The target is the riboflavin biosynthesis protein RibD.

Target sequence: MINQHGWCVISENVNEFRFGGIIVSLNKYDIAYLEMAEAFAKTSVAERLKVGCVIIRDGQPISLGINGTVSGWYTNKCEDENGVTCWFVKHAEVQALNKLRKSTESSAGAEMFVTHSPCKMCCLDIIDAGIKRVVYKYDYRDKSGLETLKQHGIIVEQFVE

Starting nanobody, numbered sequentially along the chain: EVQLLESGGGEVQPGGSLRLSCAASGFTFSGYFMSWYRQAPGKQREWVSVILDPGTTIYAESVKGRFTISRDNAKNTLYLQMSSLRAEDTAVYYCTSAEAGEMRFGESDGYWGQGTLVTVKP

Co-folded model of the target and the binder:
Amino acid sequence: MINQHGWCVISENVNEFRFGGIIVSLNKYDIAYLEMAEAFAKTSVAERLKVGCVIIRDGQPISLGINGTVSGWYTNKCEDENGVTCWFVKHAEVQALNKLRKSTESSAGAEMFVTHSPCKMCCLDIIDAGIKRVVYKYDYRDKSGLETLKQHGIIVEQFVE
Amino acid sequence: EVQLLESGGGEVQPGGSLRLSCAASGFTFSGYFMSWYRQAPGKQREWVSVILDPGTTIYAESVKGRFTISRDNAKNTLYLQMSSLRAEDTAVYYCTSAEAGEMRFGESDGYWGQGTLVTVKP
């Protein structure tokens, strides 16, 4: 059966992208990389939101980041009394990208797997790093940055179980 | 100084098993992410597995279900139990370490041992 776009091998599959909350565009490797980011997120010192990020190139993880304070900071408290992230807390995305600056690996053309949707400021860093695809699992309050990523030609996908 | 010494490699038939060991010294083993990498001749180095603490393990998809990473903090030793070995598992296997949150895939922060060769015969 051929759908309206002439794809005979995807008869019911286009309509199945949304069945049971499964996003068919993510393969088993993409899911494994998200699970890796979630596992690393558990080591974050942040009390309210633990965020993990893994950067993949050519099927290999090349960097990771975990939200938290810089090494040697005087406190591990990442949120103020109102639950707002403190100014000195580094985002997982930025940490993962910054570690590549000390590496022979490049972020250009790489893929980012992050537990939570990146904030607007992190999206500027993602664009500047030449990331071609961002995959995330959980929505975070400010998703306006995702539109900016897409406008710059970056593929943005959400894993939904 | 940090030292990592891999052992346990050898020749094995397809479907066989091997257990690799990595003896570590010069740091407190707990609190570190411990990883296995491998490199086949003429190929890029490939991440295999990481263990964050005694109960949290992550595997490359190509080895999931066949390899088991574990650690014994009292002995400062990392293990990789390999089963159902295939020809594509032939490689030199390396262990590496990184402090939690400082791990960089593809490039080691610390020391790499000389590696231990695993050969799966055709």
């Amino acid at each position: 059966m051929i759908n309206q776009h002439g794809w005979c091998v995807i008869s019911e599959n286009v309509n199945e992208f949304r069945f049971g909350g499964i996003i068919v565009s993510l393969n088993k490797y993409d899911i494994a990389y998200l699970e890796m980011a979630e596992a690393f997120a558990k080591t974050s010192v942040a009390e309210r939101l633990k965020v993990g990020c893994v950067i993949i190139r050519d099927g290999q993880p090349i960097s990771l980041g975990i939200n938290g304070t810089v090494s040697g900071w005087y406190t591990n408290k990442c949120e103020d009394e109102n639950g707002v992230t403190c100014w000195f807390v580094k985002h997982a995305e930025v940490q993962a990208l910054n570690k590549l600056r000390k590496s022979t690996e490049s972020s250009a053309g790489a893929e980012m797997f992050v537990t939570h949707s990146p904030c607007k400021m992190c999206c500027l860093d993602i664009i500047d790093a030449g990331i071609k695809r961002v995959v995330y699992k959980y929505d975070y309050r400010d998703k306006s940055g995702l539109e900016t990523l897409k406008q710059h030609g970056i593929i943005v996908e959400q894993f939904v179980e | 100084e940090v030292q990592l010494l891999e052992s346990g490699g050898g020749e094995v038939q397809p479907g066989g098993s091997l257990r690799l060991s990595c003896a570590a010294s010069g740091f407190t083993f707990s609190g570190y992410f411990m990883s296995w990498y491998r490199q086949a001749p003429g190929k890029q180095r490939e991440w295999v597995s990481v263990i964050l603490d005694p109960g949290t393990t992550i595997y490359a998809e190509s080895v999931k279900g066949r390899f088991t990473i574990s650690r014994d903090n009292a002995k400062n030793t990392l293990y990789l139990q390999m089963s159902s070995l295939r020809a594509e598992d032939t490689a030199v296997y390396y262990c590496t370490s990184a402090e939690a949150g400082e791990m960089r895939f593809g490039e080691s922060d610390g020391y790499w041992g000389q590696g231990t060769l695993v050969t799966v015969k055709p």

Nothing here is measured: every structure and every effect on binding is a computed prediction.

Q: Would Ile58Phe in CDR2, together with Arg104Ala in CDR3, tighten or loosen the nanobody's grip on the target?

A: Tighten it, the prediction says. Ile58 rests against the target's helical Met36 and Ala39, and the larger phenylalanine also reaches Glu35. Arg104 lies against target Lys99 and near Lys102, whereas alanine only grazes target Leu64. The binder also loses Glu61's contact with target Lys28 and Lys64's salt bridge to target Glu35. Broader packing or relief of charge repulsion could explain the gain, but neither swap is isolated. This design becomes the parent, the running best on which further swaps are made.

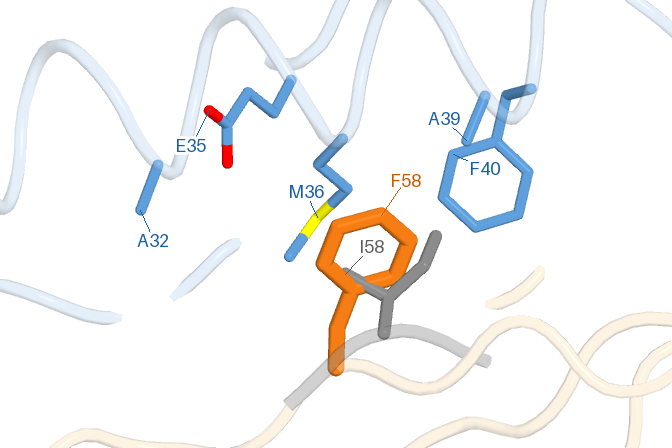
Ile58Phe beside target Glu35, Met36 and Ala39, with the old side chain gray, the new one orange and target residues blue. These views use one predicted model apiece and draw its polar contacts as dashes; the text goes by what most predictions agree on, which may be fewer bonds.

Q: Quick sanity check on Tyr32Arg in CDR1: gain, loss, or wash?

A: A predicted wash. Neither tyrosine nor arginine makes lasting contact with the target, which may be why the added charge matters little in this design. The parent keeps Tyr32.

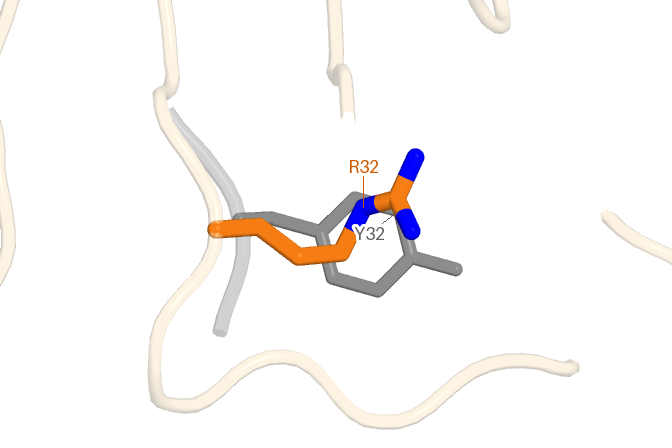
Tyr32Arg, with no target residue near enough to draw.

Q: After Glu102Leu and Phe105Asn, both in CDR3, how well does this binder bind?

A: Probably far less well than the parent, according to the prediction. Glu102 only brushes target Lys99, but Phe105 nestles against the target's helical Met36 and Phe40 and its strand from Pro61 to Leu64. The new design cannot be placed reliably on the target. Losing the ring from this largely nonpolar patch is the likelier cause, though the pairing leaves that open. Both swaps are dropped.

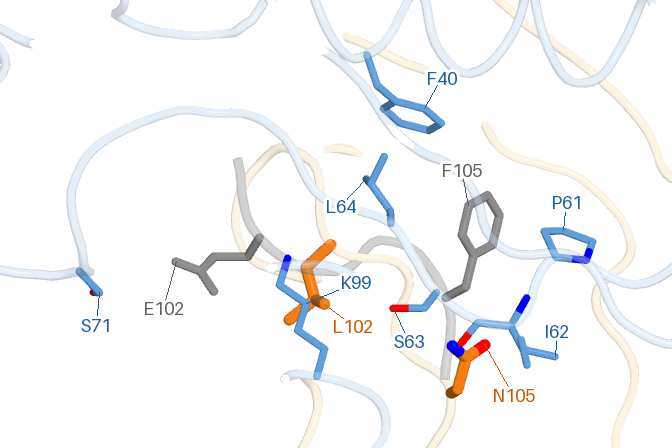
Phe105Asn and Glu102Leu laid onto the parent's pose, near target Phe40, Pro61 to Leu64, Ser71 and Lys99.

Q: Would Phe105Leu alone tighten or loosen the grip?

A: Loosen it sharply, as modelled. Leucine is still hydrophobic, yet no dependable binding arrangement emerges. Spanning the target's helix and strand seems to take more than greasiness, perhaps the flat face of a ring. Phe105 stays.

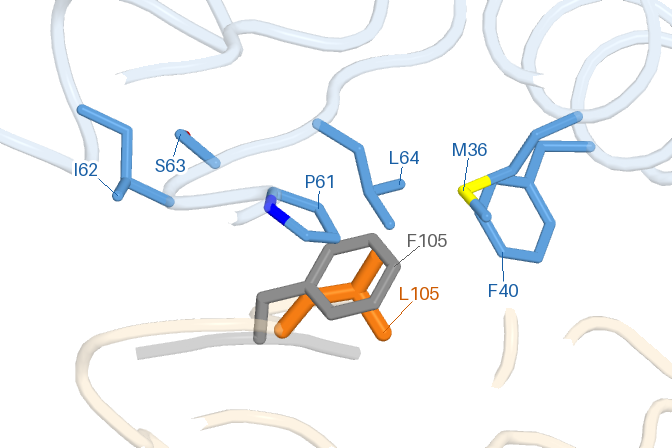
Phe105Leu among target Met36, Phe40 and Pro61 to Leu64.

Q: Is Phe105Val a gain, a loss, or a wash?

A: A large predicted loss. Valine is short and branches close to the backbone, so it probably cannot fill the space phenylalanine occupies between target Phe40 and the strand. The binder's placement becomes uncertain, and the parent stands.

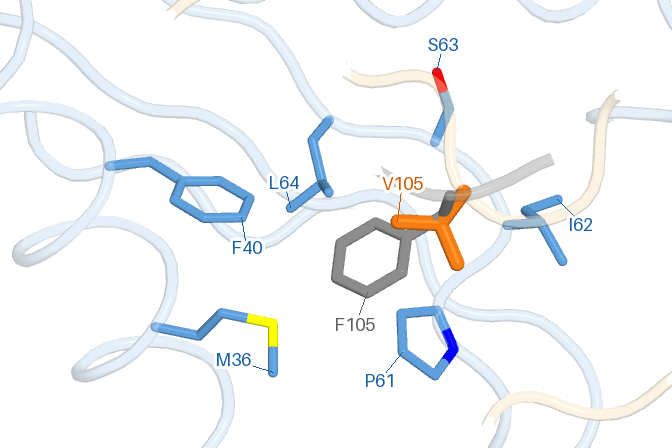
Phe105Val with target Met36, Phe40 and Pro61 to Leu64.

Q: With Phe58Asn in CDR2 and Gly101Ala in CDR3, how well does the binder bind?

A: Much less well than before, the computation suggests. In the parent, Phe58 covers target Glu35, Met36 and Ala39, while Gly101 skims target Thr43, Ile66 and Lys99. The new complex is too uncertain to read contacts from. Asparagine may sacrifice nonpolar packing, or alanine's methyl may crowd the loop, and the two effects cannot be separated. Neither swap is kept.

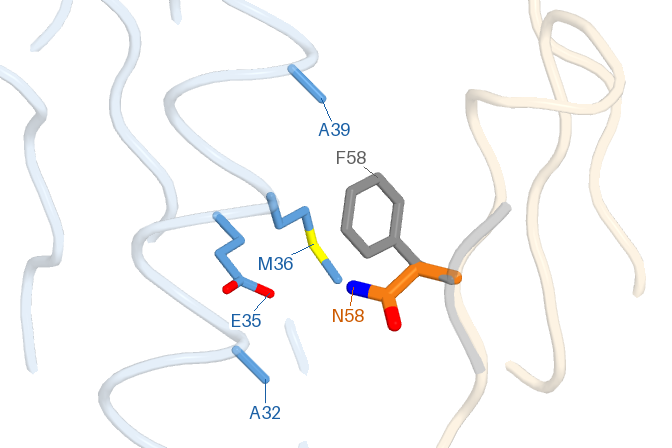
Phe58Asn laid onto the parent's pose, beside target Ala32, Glu35, Met36 and Ala39.

Q: Would Leu52Glu in CDR2 tighten or loosen the hold on the target?

A: Loosen it greatly, by prediction. Leu52 sits against target Ala39 and Phe40, and with glutamate the binder finds no convincing position. Those nonpolar side chains offer a carboxylate nothing in exchange for the water it would shed, a plausible reason for the drop. Leu52 remains.

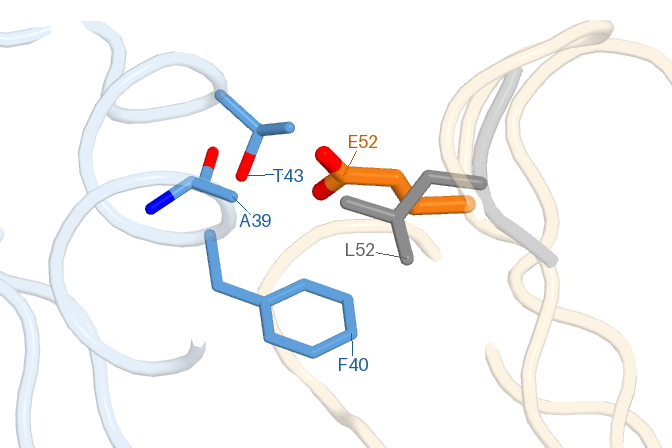
Leu52Glu facing target Ala39, Phe40 and Thr43.

Q: A quick check on Glu102Tyr in CDR3: gain, loss, or wash?

A: A wash, as computed. Glutamate makes only glancing contact with target Lys99, while tyrosine settles against Lys99, Val70 and Ser71. Touching more of the target does not automatically improve a design, and the parent keeps Glu102.

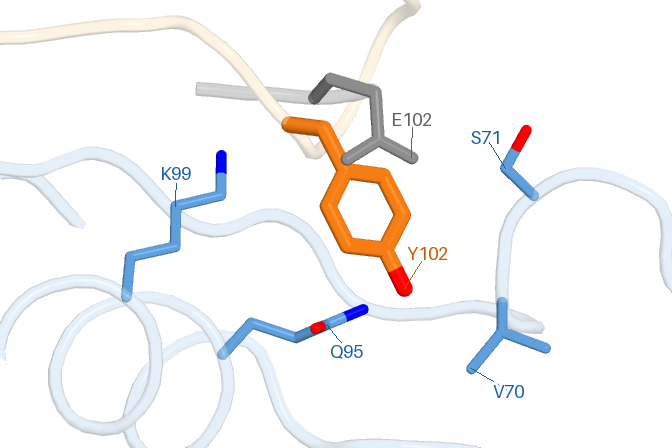
Glu102Tyr near target Val70, Ser71, Gln95 and Lys99.

Q: After Pro54Asp in CDR2, how well does this binder bind?

A: Probably better than before, the prediction indicates. Neither proline nor aspartate touches the target consistently, so the contacts do not explain it. A change in loop flexibility or charge is possible. Asp54 is carried forward in the new parent.

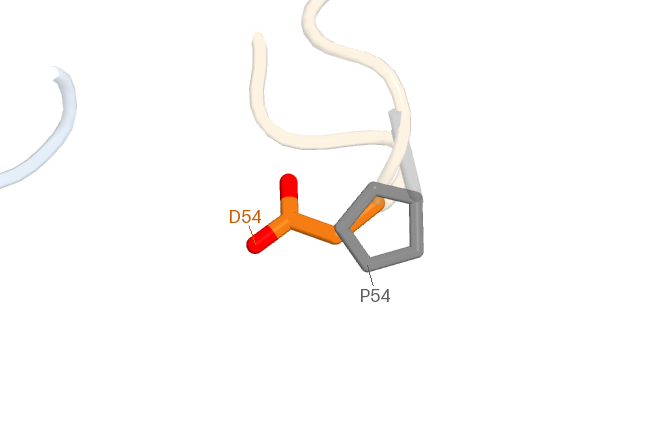
Pro54Asp, with no target residue within drawing range.

Q: Would Phe105Trp in CDR3 tighten or loosen the grip?

A: Loosen it considerably, in the modelled complex. In this parent, Phe105 lies against target Phe40 and Pro61 to Leu64. Tryptophan keeps those neighbors and adds target Met36, so lost contacts are not the reason. The bulkier ring system may simply fit the site less comfortably. The swap is set aside.

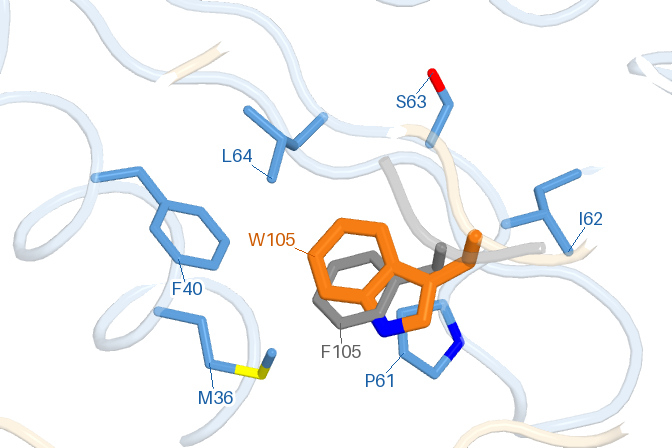
Phe105Trp amid target Met36, Phe40 and Pro61 to Leu64.

Q: Leu52Asn in CDR2 plus Phe105Tyr in CDR3: gain, loss, or wash?

A: A heavy loss is predicted. The parent's Leu52 meets target Ala39 and Phe40, and its Phe105 meets Phe40 and the strand, but this design yields no trustworthy placement. Each swap brings a polar group to a mostly nonpolar surface, and either or both could be responsible. The parent is unchanged.

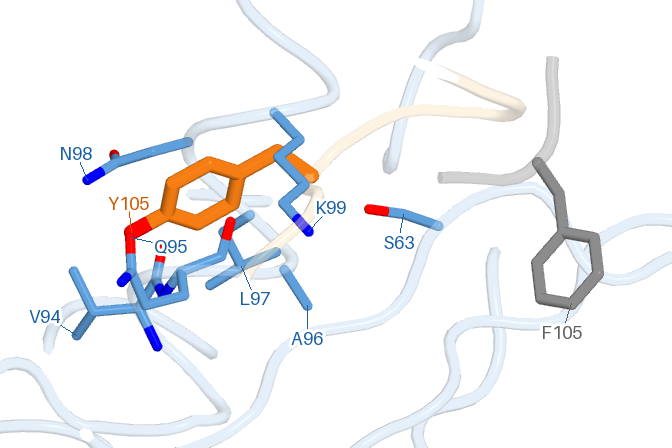
Phe105Tyr laid onto the parent's pose, with target Ser63 and Val94 to Lys99.

Q: After Glu102Trp in CDR3, how well does the binder bind?

A: It is expected to bind less well than the parent. Where glutamate grazes target Lys99, tryptophan leans on target Val70 and Ser71. The binder shifts, and its Phe105 loses touch with target Ile62. Since tyrosine is tolerated here, tryptophan's extra bulk may be what disturbs the loop. Glu102 stays.

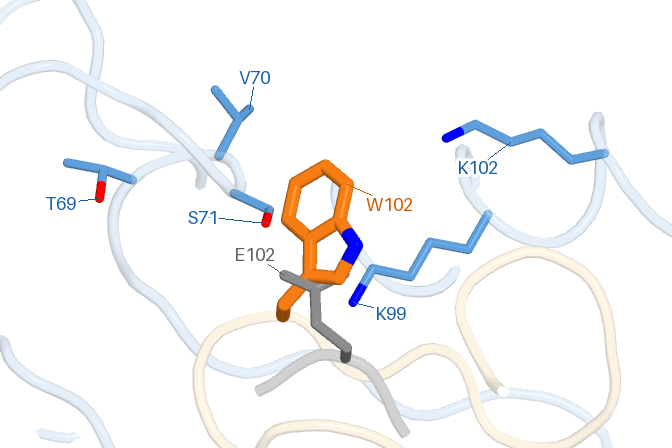
Glu102Trp near target Thr69, Val70, Ser71, Lys99 and Lys102.

Q: Would Phe33Met in CDR1 tighten or loosen the grip on the target?

A: Loosen it, as predicted. Both side chains lie against Phe40 and Thr43 on the target's helix, so the partners alone do not account for it. A rigid ring may pair with target Phe40 better than a flexible chain does. The parent retains Phe33.

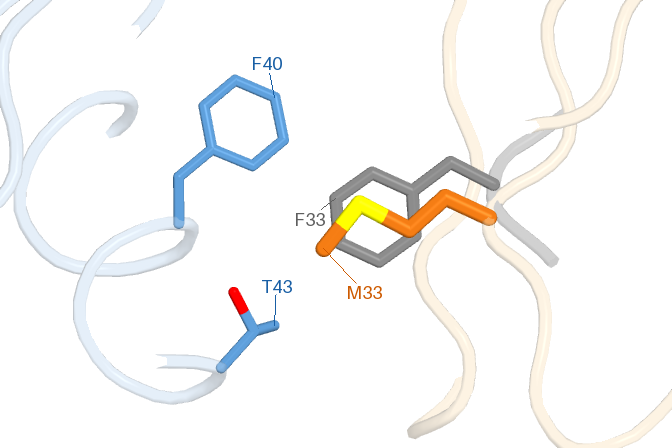
Phe33Met against target Phe40 and Thr43.

Q: Quick check on Tyr32Arg in CDR1, this time on the parent carrying Asp54: gain, loss, or wash?

A: A large predicted gain. Position 32 has no stable contact before or after, but the interface adjusts elsewhere. Binder Met103 moves onto target Met36 and Phe40, giving up target Leu64 and a backbone hydrogen bond to Lys99, while binder Trp47 leaves Met36. Only Pro54Asp distinguishes this parent from the one where the same swap is a wash, so the effect appears to depend on Asp54, though the contacts do not show how. This design becomes the parent.

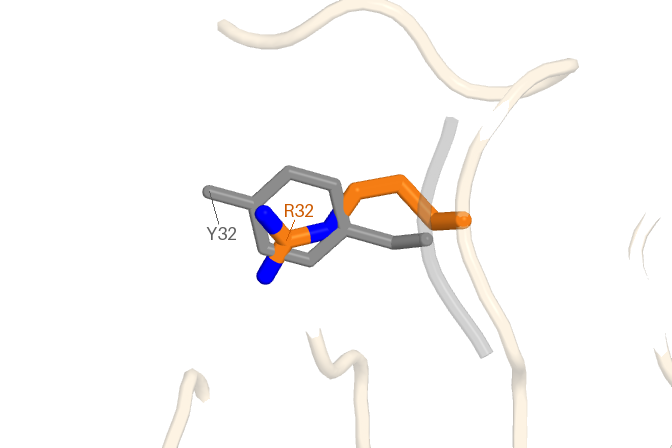
Tyr32Arg, with no target residue close enough to appear.

Q: After Phe105Asn on its own in CDR3, how well does this binder bind?

A: Probably far less well, going by the prediction. Phe105 here lines the target strand from Pro61 to Leu64, and with asparagine no credible complex forms. A small polar amide is presumably a poor substitute for the ring, even with Glu102 left in place. Phe105 is retained.

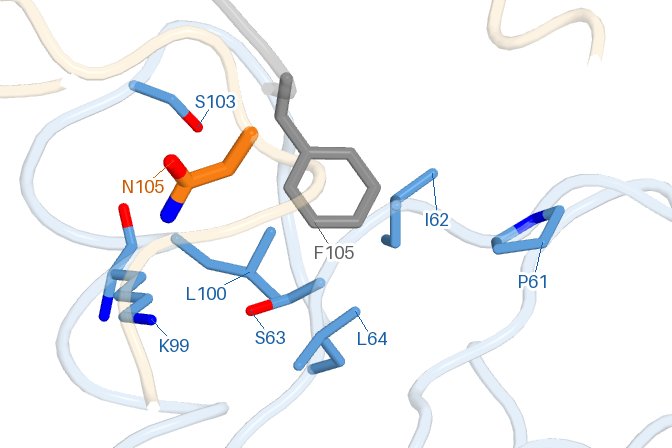
Phe105Asn with target Pro61 to Leu64, Lys99, Leu100 and Ser103.

Q: Would Gly101Glu in CDR3 tighten or loosen the grip?

A: Loosen it a great deal, as computed. Gly101 lightly touches target Phe40, Thr43, Leu64 and Ile66, whereas glutamate makes a backbone hydrogen bond to target Lys99. Binder Met103 leaves target Met36 and regains Leu64 and its own backbone bond to Lys99, while binder Trp47 returns to Met36. A side chain at 101 may push the loop into a poorer arrangement that the added hydrogen bonds cannot offset. The swap is not kept.

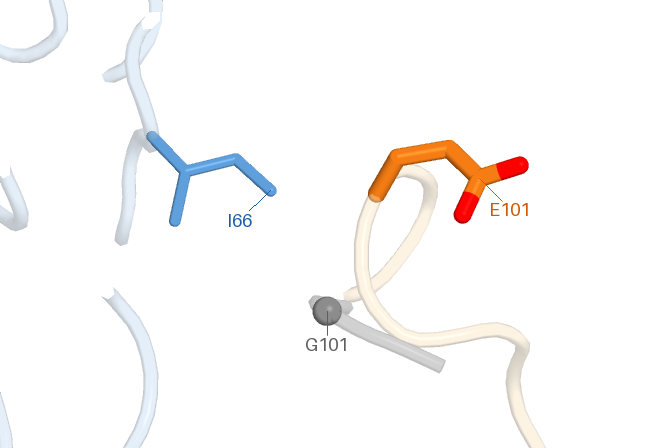
Gly101Glu near target Ile66, with the parent laid onto the new pose.

The best design overall carries Tyr32Arg, Pro54Asp, Ile58Phe and Arg104Ala. It is predicted to bind far better than the start, with a confidently modelled interface.

Its sequence: EVQLLESGGGEVQPGGSLRLSCAASGFTFSGRFMSWYRQAPGKQREWVSVILDDGTTFYAESVKGRFTISRDNAKNTLYLQMSSLRAEDTAVYYCTSAEAGEMAFGESDGYWGQGTLVTVKP

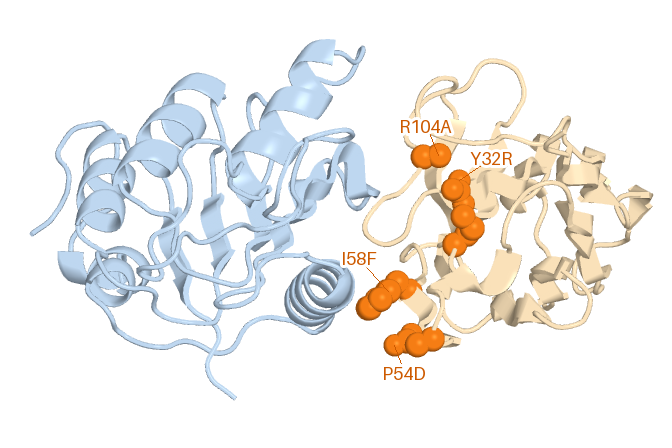
The whole final complex, with the target pale blue, the binder pale orange and side chains that differ from the start as orange spheres.

For this target, the predictions favor closely fitted nonpolar side chains over its helix from Glu35 to Thr43 and its strand from Pro61 to Leu64. Binder position 105 wants phenylalanine, with leucine, valine, asparagine and tryptophan all faring far worse. Along the helix, the preferred binder residues are an aromatic Phe33, a nonpolar Leu52 and, on the evidence of paired swaps, Phe58. The binder's Trp47, Glu61, Ala100 and Met103 complete the interface, but their alternatives are untested.

The predictions also favor glycine at 101, Arg32 together with Asp54 although neither steadily touches the target, and possibly a small neutral residue at 104 near the target's lysines. They argue against glutamate at 52 or 101, tryptophan at 102, and judging a swap by the contacts it adds.